Shaping a nanobody against a YgiT family protein

A tryptophan on a helix anchors this site on a putative zinc finger/helix-turn-helix YgiT family protein from Burkholderiales. Nearby strands offer hydrophobic side chains, a glutamate and backbone groups available for hydrogen bonding.

The target sequence is: MKCPVCGATELVRDTRNIPFSYKGRTTIVSDVTGEFCDACGESLLAPDDAARWMKEIHDFKRGVDATLARAGNRPTK

The starting nanobody is: DVQLQESGGGLVQAGGSLRLSCAASGSDSFFLNQGWWRQAPGKEREFVARILASGDTKLADSVKGRFTISIDSAENTLALQMNRLKPEDTAVYYCFATLSRRYWGQGTQVTVSS

A model of the two together, with the target as the first chain:
């Protein structure tokens, strides 16, 4: 299937480690299976991989927010 | 199901600026690829810009140096800052986001008058 974004190449089914950045912190979600466009960076994940991506990113963001809250926490109320 | 909604469109004089935003409703979705396409009257849809989950960006040659794509981490919203607007930037701008499928917004009109 041609990439629906750029049309330059076909999507490649592959398993990759995908980085995610949030508030200056980075994590890598491992072994993500999907279809990828090497020309423009478009990707479509298999449903189970999408679900795992969402959970891992959610947990990562919560951890980063908790860390920053401790660093900047001041007594109020 | 994810719904995308654009905002920030409008009428602006050539040389002016606009900032478009795209919000995802109904979930804390964290997309792998997010961006903007546009469609001018009588023309096919045209890629404008996209940003990956890694933070990597790509912009169309026609908008490089004038447009900036970003994600507001506090609001978790996609933004497109459009500077030095030209009449040829006039189009309906659609945001998109990709995870297990592609989602599209309804579009927001940007009109640049001379």
């Amino acid at each position: 299937m041609k990439c629906p974004v750029c049309g330059a190449t076909e999507l490649v089914r592959d398993t990759r480690n995908i980085p995610f950045s949030y508030k200056g912190r980075t994590t890598i979600v491992s072994d993500v299976t999907g279809e990828f466009c090497d020309a423009c960076g478009e990707s479509l994940l298999a449903p189970d991989d999408a679900a795992r991506w969402m959970k891992e990113i959610h947990d990562f963001k919560r951890g980063v927010d908790a860390t920053l809250a401790r660093a900047g926490n001041r007594p109020t109320k | 199901d994810v719904q995308l909604q654009e905002s920030g469109g409008g009428l602006v004089q050539a040389g002016g600026s606009l900032r478009l935003s795209c919000a995802a409703s109904g979930s804390d979705s964290f997309f792998l690829n997010q961006g903007w396409w546009r469609q001018a009257p009588g023309k096919e849809r045209e890629f404008v810009a996209r940003i990956l989950a890694s933070g990597d960006t790509k912009l169309a040659d026609s908008v490089k140096g004038r447009f900036t794509i970003s994600i507001d981490s506090a609001e978790n919203t996609l933004a497109l800052q459009m500077n030095r607007l030209k009449p040829e930037d006039t189009a309906v701008y659609y945001c998109f986001a990709t995870l297990s499928r592609r989602y599209w917004g309804q579009g927001t009109q940007v009109t640049v008058s001379s």

Structures and binding effects alike come from a computer model, not from measurement. Residues are numbered sequentially along each chain, without an antibody scheme.

The tryptophan, target W53, meets all three of the nanobody's binding loops: CDR1, CDR2 and CDR3. Every substitution is made in the nanobody, and each trial is compared with the running best, initially the starting design.

What does L99I do in CDR3, where the leucine lies against target L45, A50, W53 and M54 and shares a backbone hydrogen bond with L45? It is predicted to be neutral and is not kept. Isoleucine loses the packing against L45 but retains the bond and the other contacts, which may be enough.

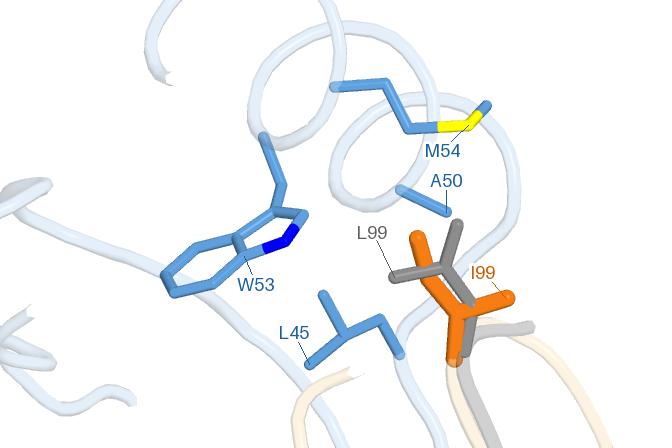
L99I beside target L45, A50, W53 and M54, with the old side chain gray, the new one orange and target residues blue. These views use one predicted model apiece and draw its polar contacts as dashes; the text follows the consensus of the predictions, so the two can differ.

How does R50S+L99P fare, changing that leucine and a CDR2 arginine that hydrogen-bonds to the backbone of target C40? The predicted effect is negative, and no reliable pose emerges. Proline lacks a backbone NH and could disrupt the pairing with target L45, though losing the arginine may also matter.

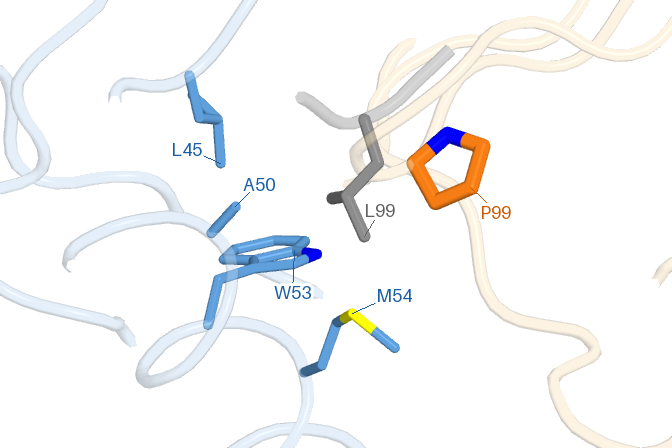
L99P with target L45, A50, W53 and M54.

What about S54F+T98S? In CDR2, S54 touches target P19 and makes a backbone hydrogen bond to S21, while T98 in CDR3 contacts target L44 and hydrogen-bonds to E42. The pair is level by the score and is set aside. F54 keeps the proline contact without the bond, whereas S98 keeps its bond with less packing.

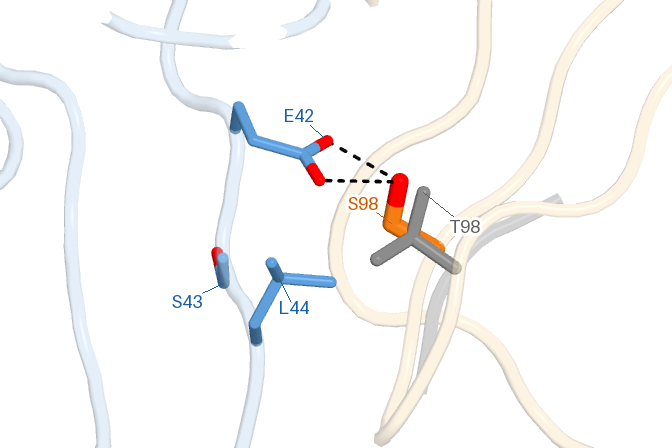
T98S beside target E42, S43 and L44.

What happens when T98L replaces the same threonine, next to target E42 and L44? This is predicted to diminish binding. The pose is uncertain, but leucine is larger and has no hydroxyl to offer the glutamate, and either difference could be responsible.

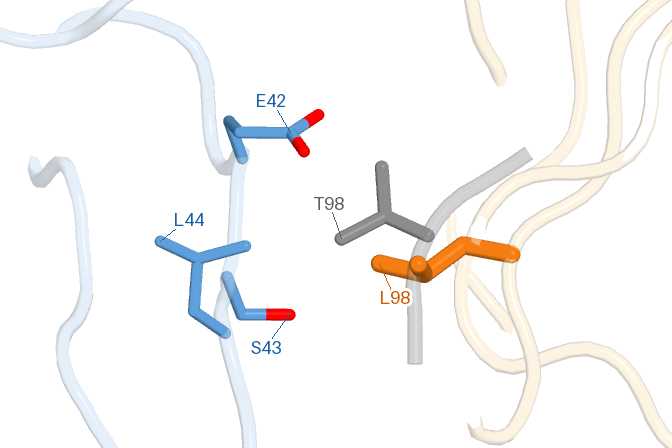
T98L with target E42, S43 and L44.

How does S54V+R101W compare, altering the serine by target P19 and S21 and a CDR3 arginine that only grazes target L44? It is inferior by the score, with no dependable structure to explain why. Neither substitution is tested alone, so the blame cannot be assigned.

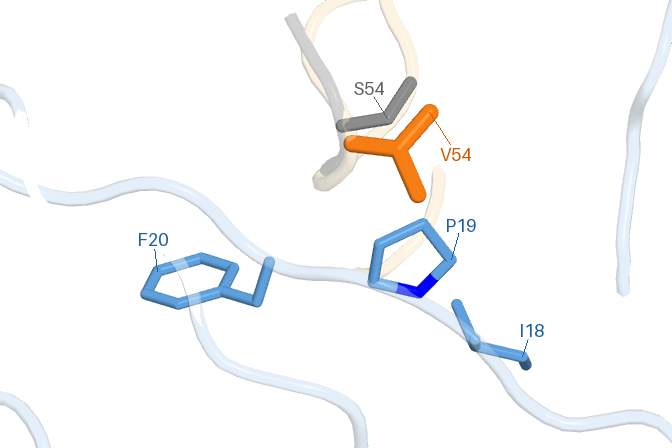
S54V near target I18, P19 and F20.

What follows from N33R+T98W, given that both N33 in CDR1 and T98 hydrogen-bond to target E42? The pair is predicted to be deleterious, and the nanobody cannot be placed with confidence. Arginine might seem a natural partner for glutamate, but two bulky residues probably crowd a spot suited to small polar ones.

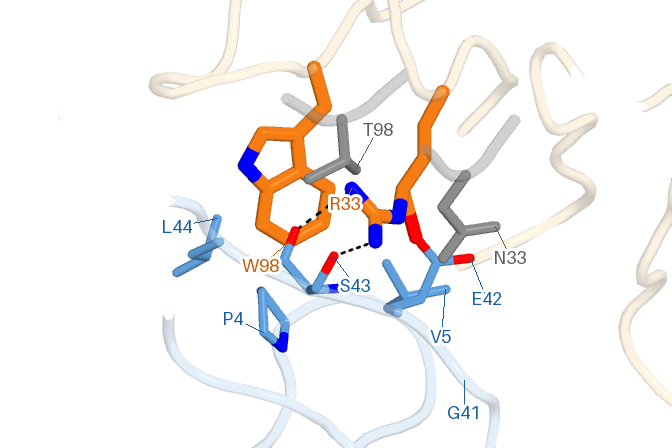
N33R+T98W among target P4, V5, G41, E42, S43 and L44.

What does F96Y+T98S bring to CDR3, where F96 just brushes target E42 and T98 hydrogen-bonds to it? The predicted effect is positive, and this becomes the running best. Y96 packs against target V5 and E42 and hydrogen-bonds to the latter, while S98 bonds to target E42 and the S43 backbone. The added polar contacts plausibly help, though neither substitution can claim the gain alone.

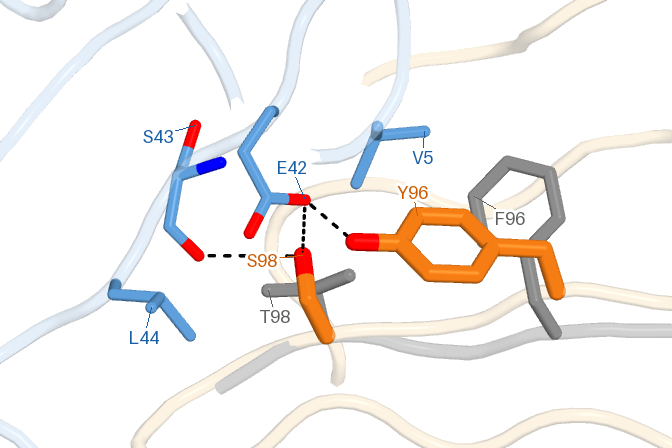
F96Y+T98S beside target V5, E42, S43 and L44.

With those in place, what is the effect of R102F? This CDR3 arginine rests against target P4, E42 and L44 and forms a salt bridge with E42. The substitution is predicted to be neutral, so arginine stays. Phenylalanine touches target P4, V5 and L44, suggesting that hydrophobic contact can compensate for the salt bridge.

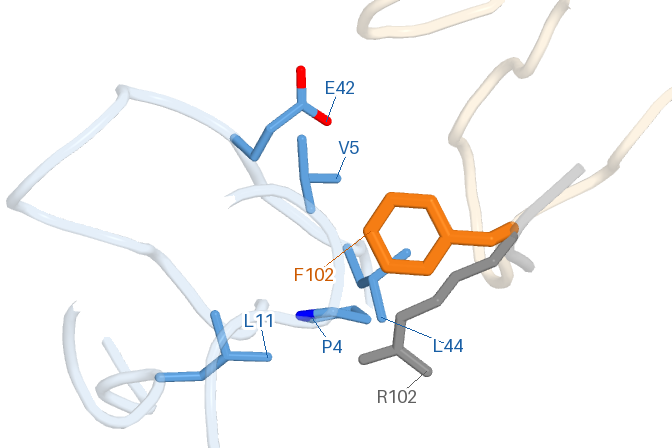
R102F with target P4, V5, L11, E42 and L44.

What if R50E reverses the charge of the arginine that now leans on target C40? Binding is predicted to diminish. E50 reaches target V5 but sits close to target E42, so repulsion is a likely cause. The hydrogen bonds from binder Y96 to target E42 and from binder S98 to target S43 also disappear.

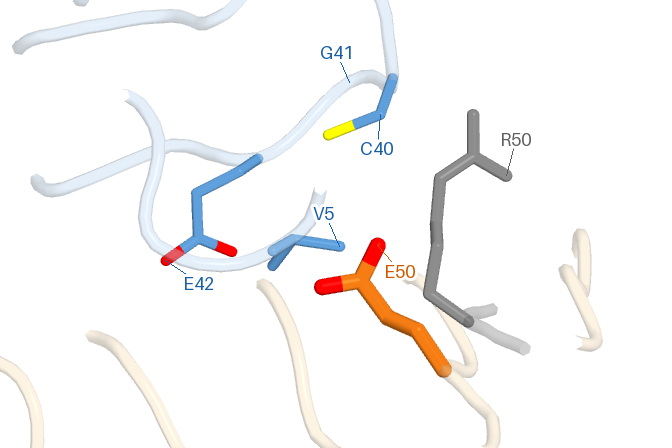
R50E near target V5, C40, G41 and E42.

How does R102P fare in place of the arginine against target P4, E42 and L44? It is predicted to boost binding greatly and joins the running best. Proline contacts target P4, V5 and L44, and binder R45 gains a hydrogen bond to the V5 backbone, although the same two bonds as in the previous trial are lost. Phenylalanine reaches the same partners without benefit, so proline's advantage may lie in its compact ring and its restraint of the loop.

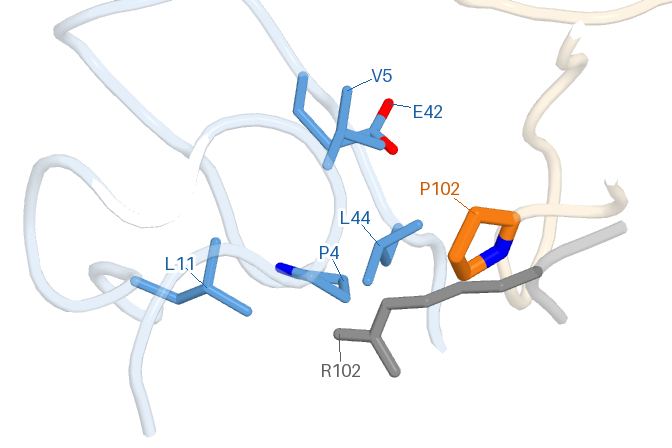
R102P with target P4, V5, L11, E42 and L44.

What comes of L32F+L52I, when L32 in CDR1 nestles among target I18, S43, L45 and W53, and L52 in CDR2 covers target G41? The result is far inferior by the score. F32 loses target L45, and I52 scarcely reaches G41. Despite new contacts elsewhere, side-chain shape appears to matter at one or both positions.

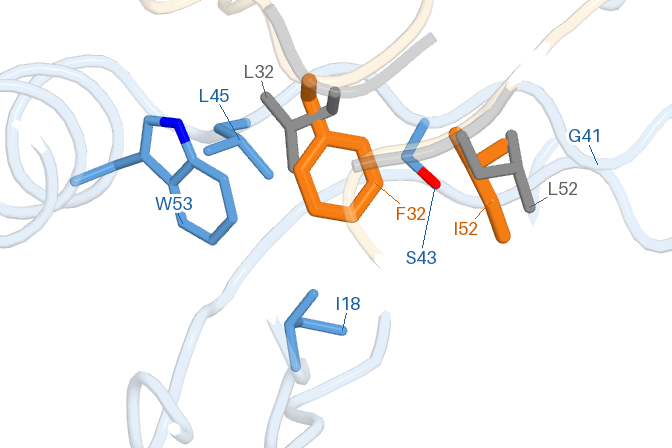
L32F+L52I among target I18, G41, S43, L45 and W53.

What about A53W in CDR2, where the alanine touches target W53 and pairs its backbone with that of target S21? The predicted effect is strongly negative. No trustworthy pose results, but such a large ring probably cannot fit while the backbones remain paired.

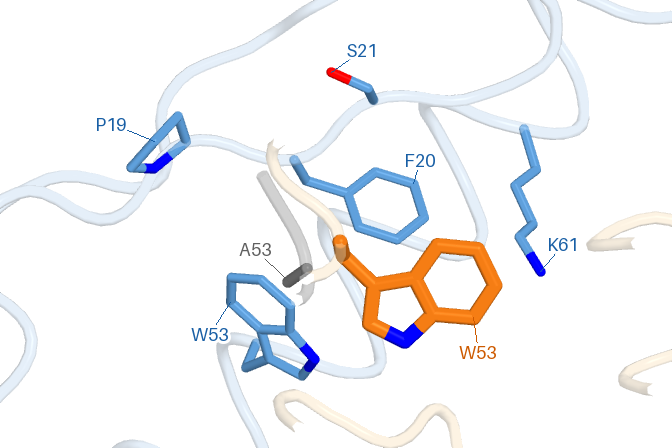
Binder A53W near target P19, F20, S21, W53 and K61.

What happens with S100I, replacing a CDR3 serine that hydrogen-bonds to the backbone of target L45? It is predicted to be beneficial and is carried forward. Isoleucine gives up the bond and settles against target P47 and A50. Covering this nonpolar patch of helix seems worth more than the polar contact.

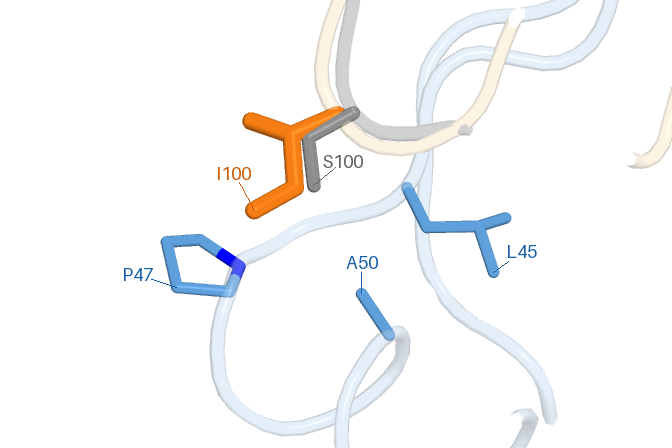
S100I beside target L45, P47 and A50.

How does L52R+A53S compare, changing the leucine on target G41 and the alanine by target S21 and W53? It is predicted to diminish binding sharply. S53 keeps the alanine's contacts and adds target F20 and a bond to the P19 backbone, but R52 makes little contact. Binder N33, R50 and S54 each lose a hydrogen bond, so the wider disturbance may outweigh the local gains.

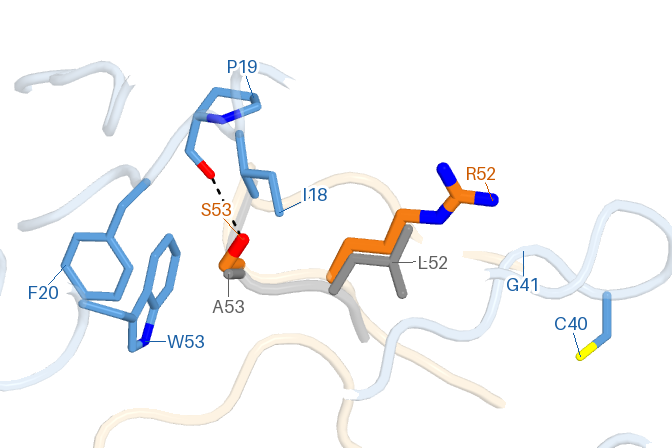
L52R+A53S among target I18, P19, F20, C40, G41 and W53.

What does A53I+R101M do, replacing that alanine and the arginine at the fringe of target L44? The pair is predicted to be highly deleterious. M101 remains peripheral, while I53 meets target F20 and W53 but loses the backbone bond to S21. Binder S54 also loses its hold on target P19 and S21, hinting that bulk at position 53 pries CDR2 off the strand.

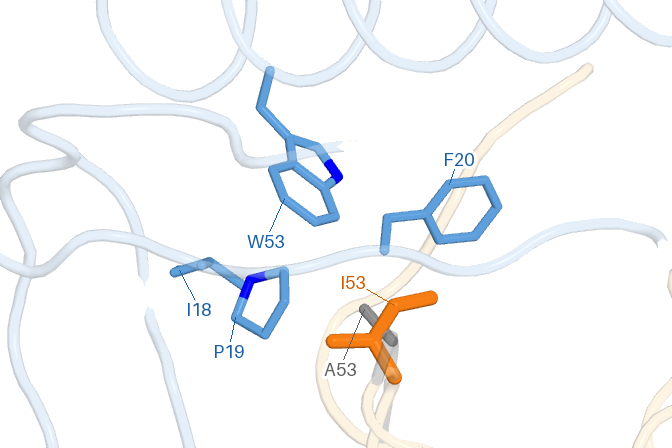
A53I with target I18, P19, F20 and W53.

And A53L+G55T, which changes the same alanine and a CDR2 glycine that skims target S21? By the score, it is far inferior. L53 contacts target I18 and P19, and T55 touches target S21, but the backbone bonds of binder positions 53 and 54 vanish. Crowding is again plausible, though losing glycine's flexibility may contribute.

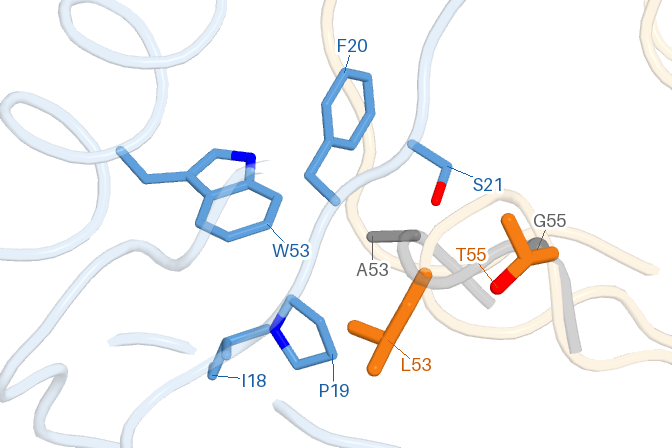
A53L+G55T beside target I18, P19, F20, S21 and W53.

What is the effect of P102I, where the proline sits against target P4, V5 and L44? The predicted effect is strongly negative. Isoleucine keeps those partners and some hydrogen bonds return elsewhere, although binder W104 loses target V5 and binder S73 shifts from target Y22 to K23. The contacts explain little, which again points toward proline's influence on loop shape.

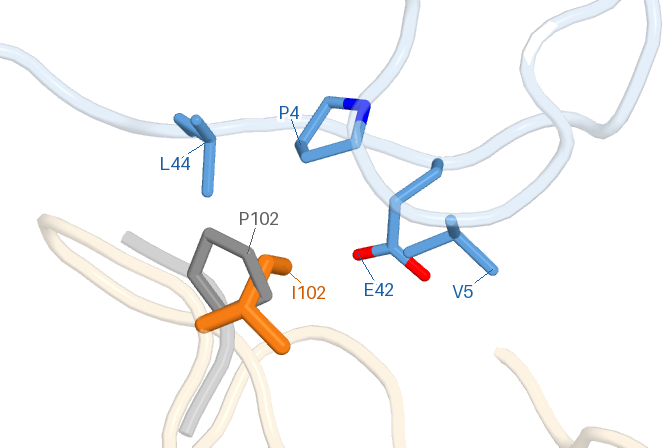
P102I with target P4, V5, E42 and L44.

The overall best design carries F96Y+T98S+S100I+R102P. It is far superior to the start by the score, and its interface is modelled with confidence.

Its sequence is: DVQLQESGGGLVQAGGSLRLSCAASGSDSFFLNQGWWRQAPGKEREFVARILASGDTKLADSVKGRFTISIDSAENTLALQMNRLKPEDTAVYYCYASLIRPYWGQGTQVTVSS

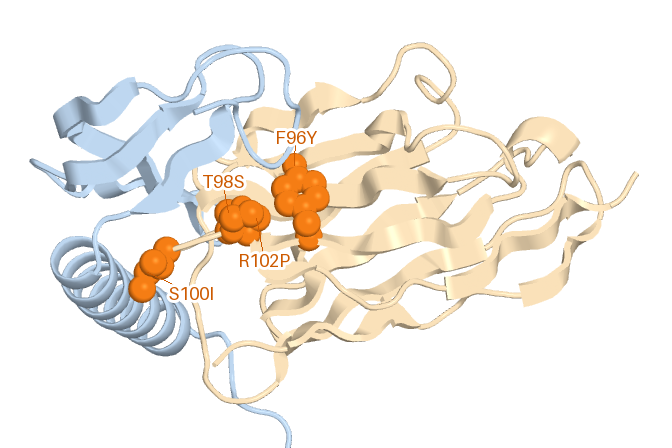
The final complex, with the target pale blue, the binder pale orange and side chains that differ from the start as orange spheres.

What, then, does this target want from a binder? The predictions favor hydrophobic cover around target W53 and its helix, supplied by binder F30, L32, L99 and I100, with isoleucine tolerated at 99. Near target E42 they favor small hydrogen-bonding residues at binder positions 33 and 98, accompanied by tyrosine at 96. Against target P4, V5 and L44, they prefer proline at 102 to arginine, phenylalanine or isoleucine. In CDR2 they favor keeping leucine at 52 and a small alanine at 53, with the loop's backbone bonded to target P19 and S21.

The predictions argue against bulk at binder positions 53 and 98 and a negative charge at 50. Proline at 99 and phenylalanine at 32 also deserve caution, although each is tested only alongside another substitution.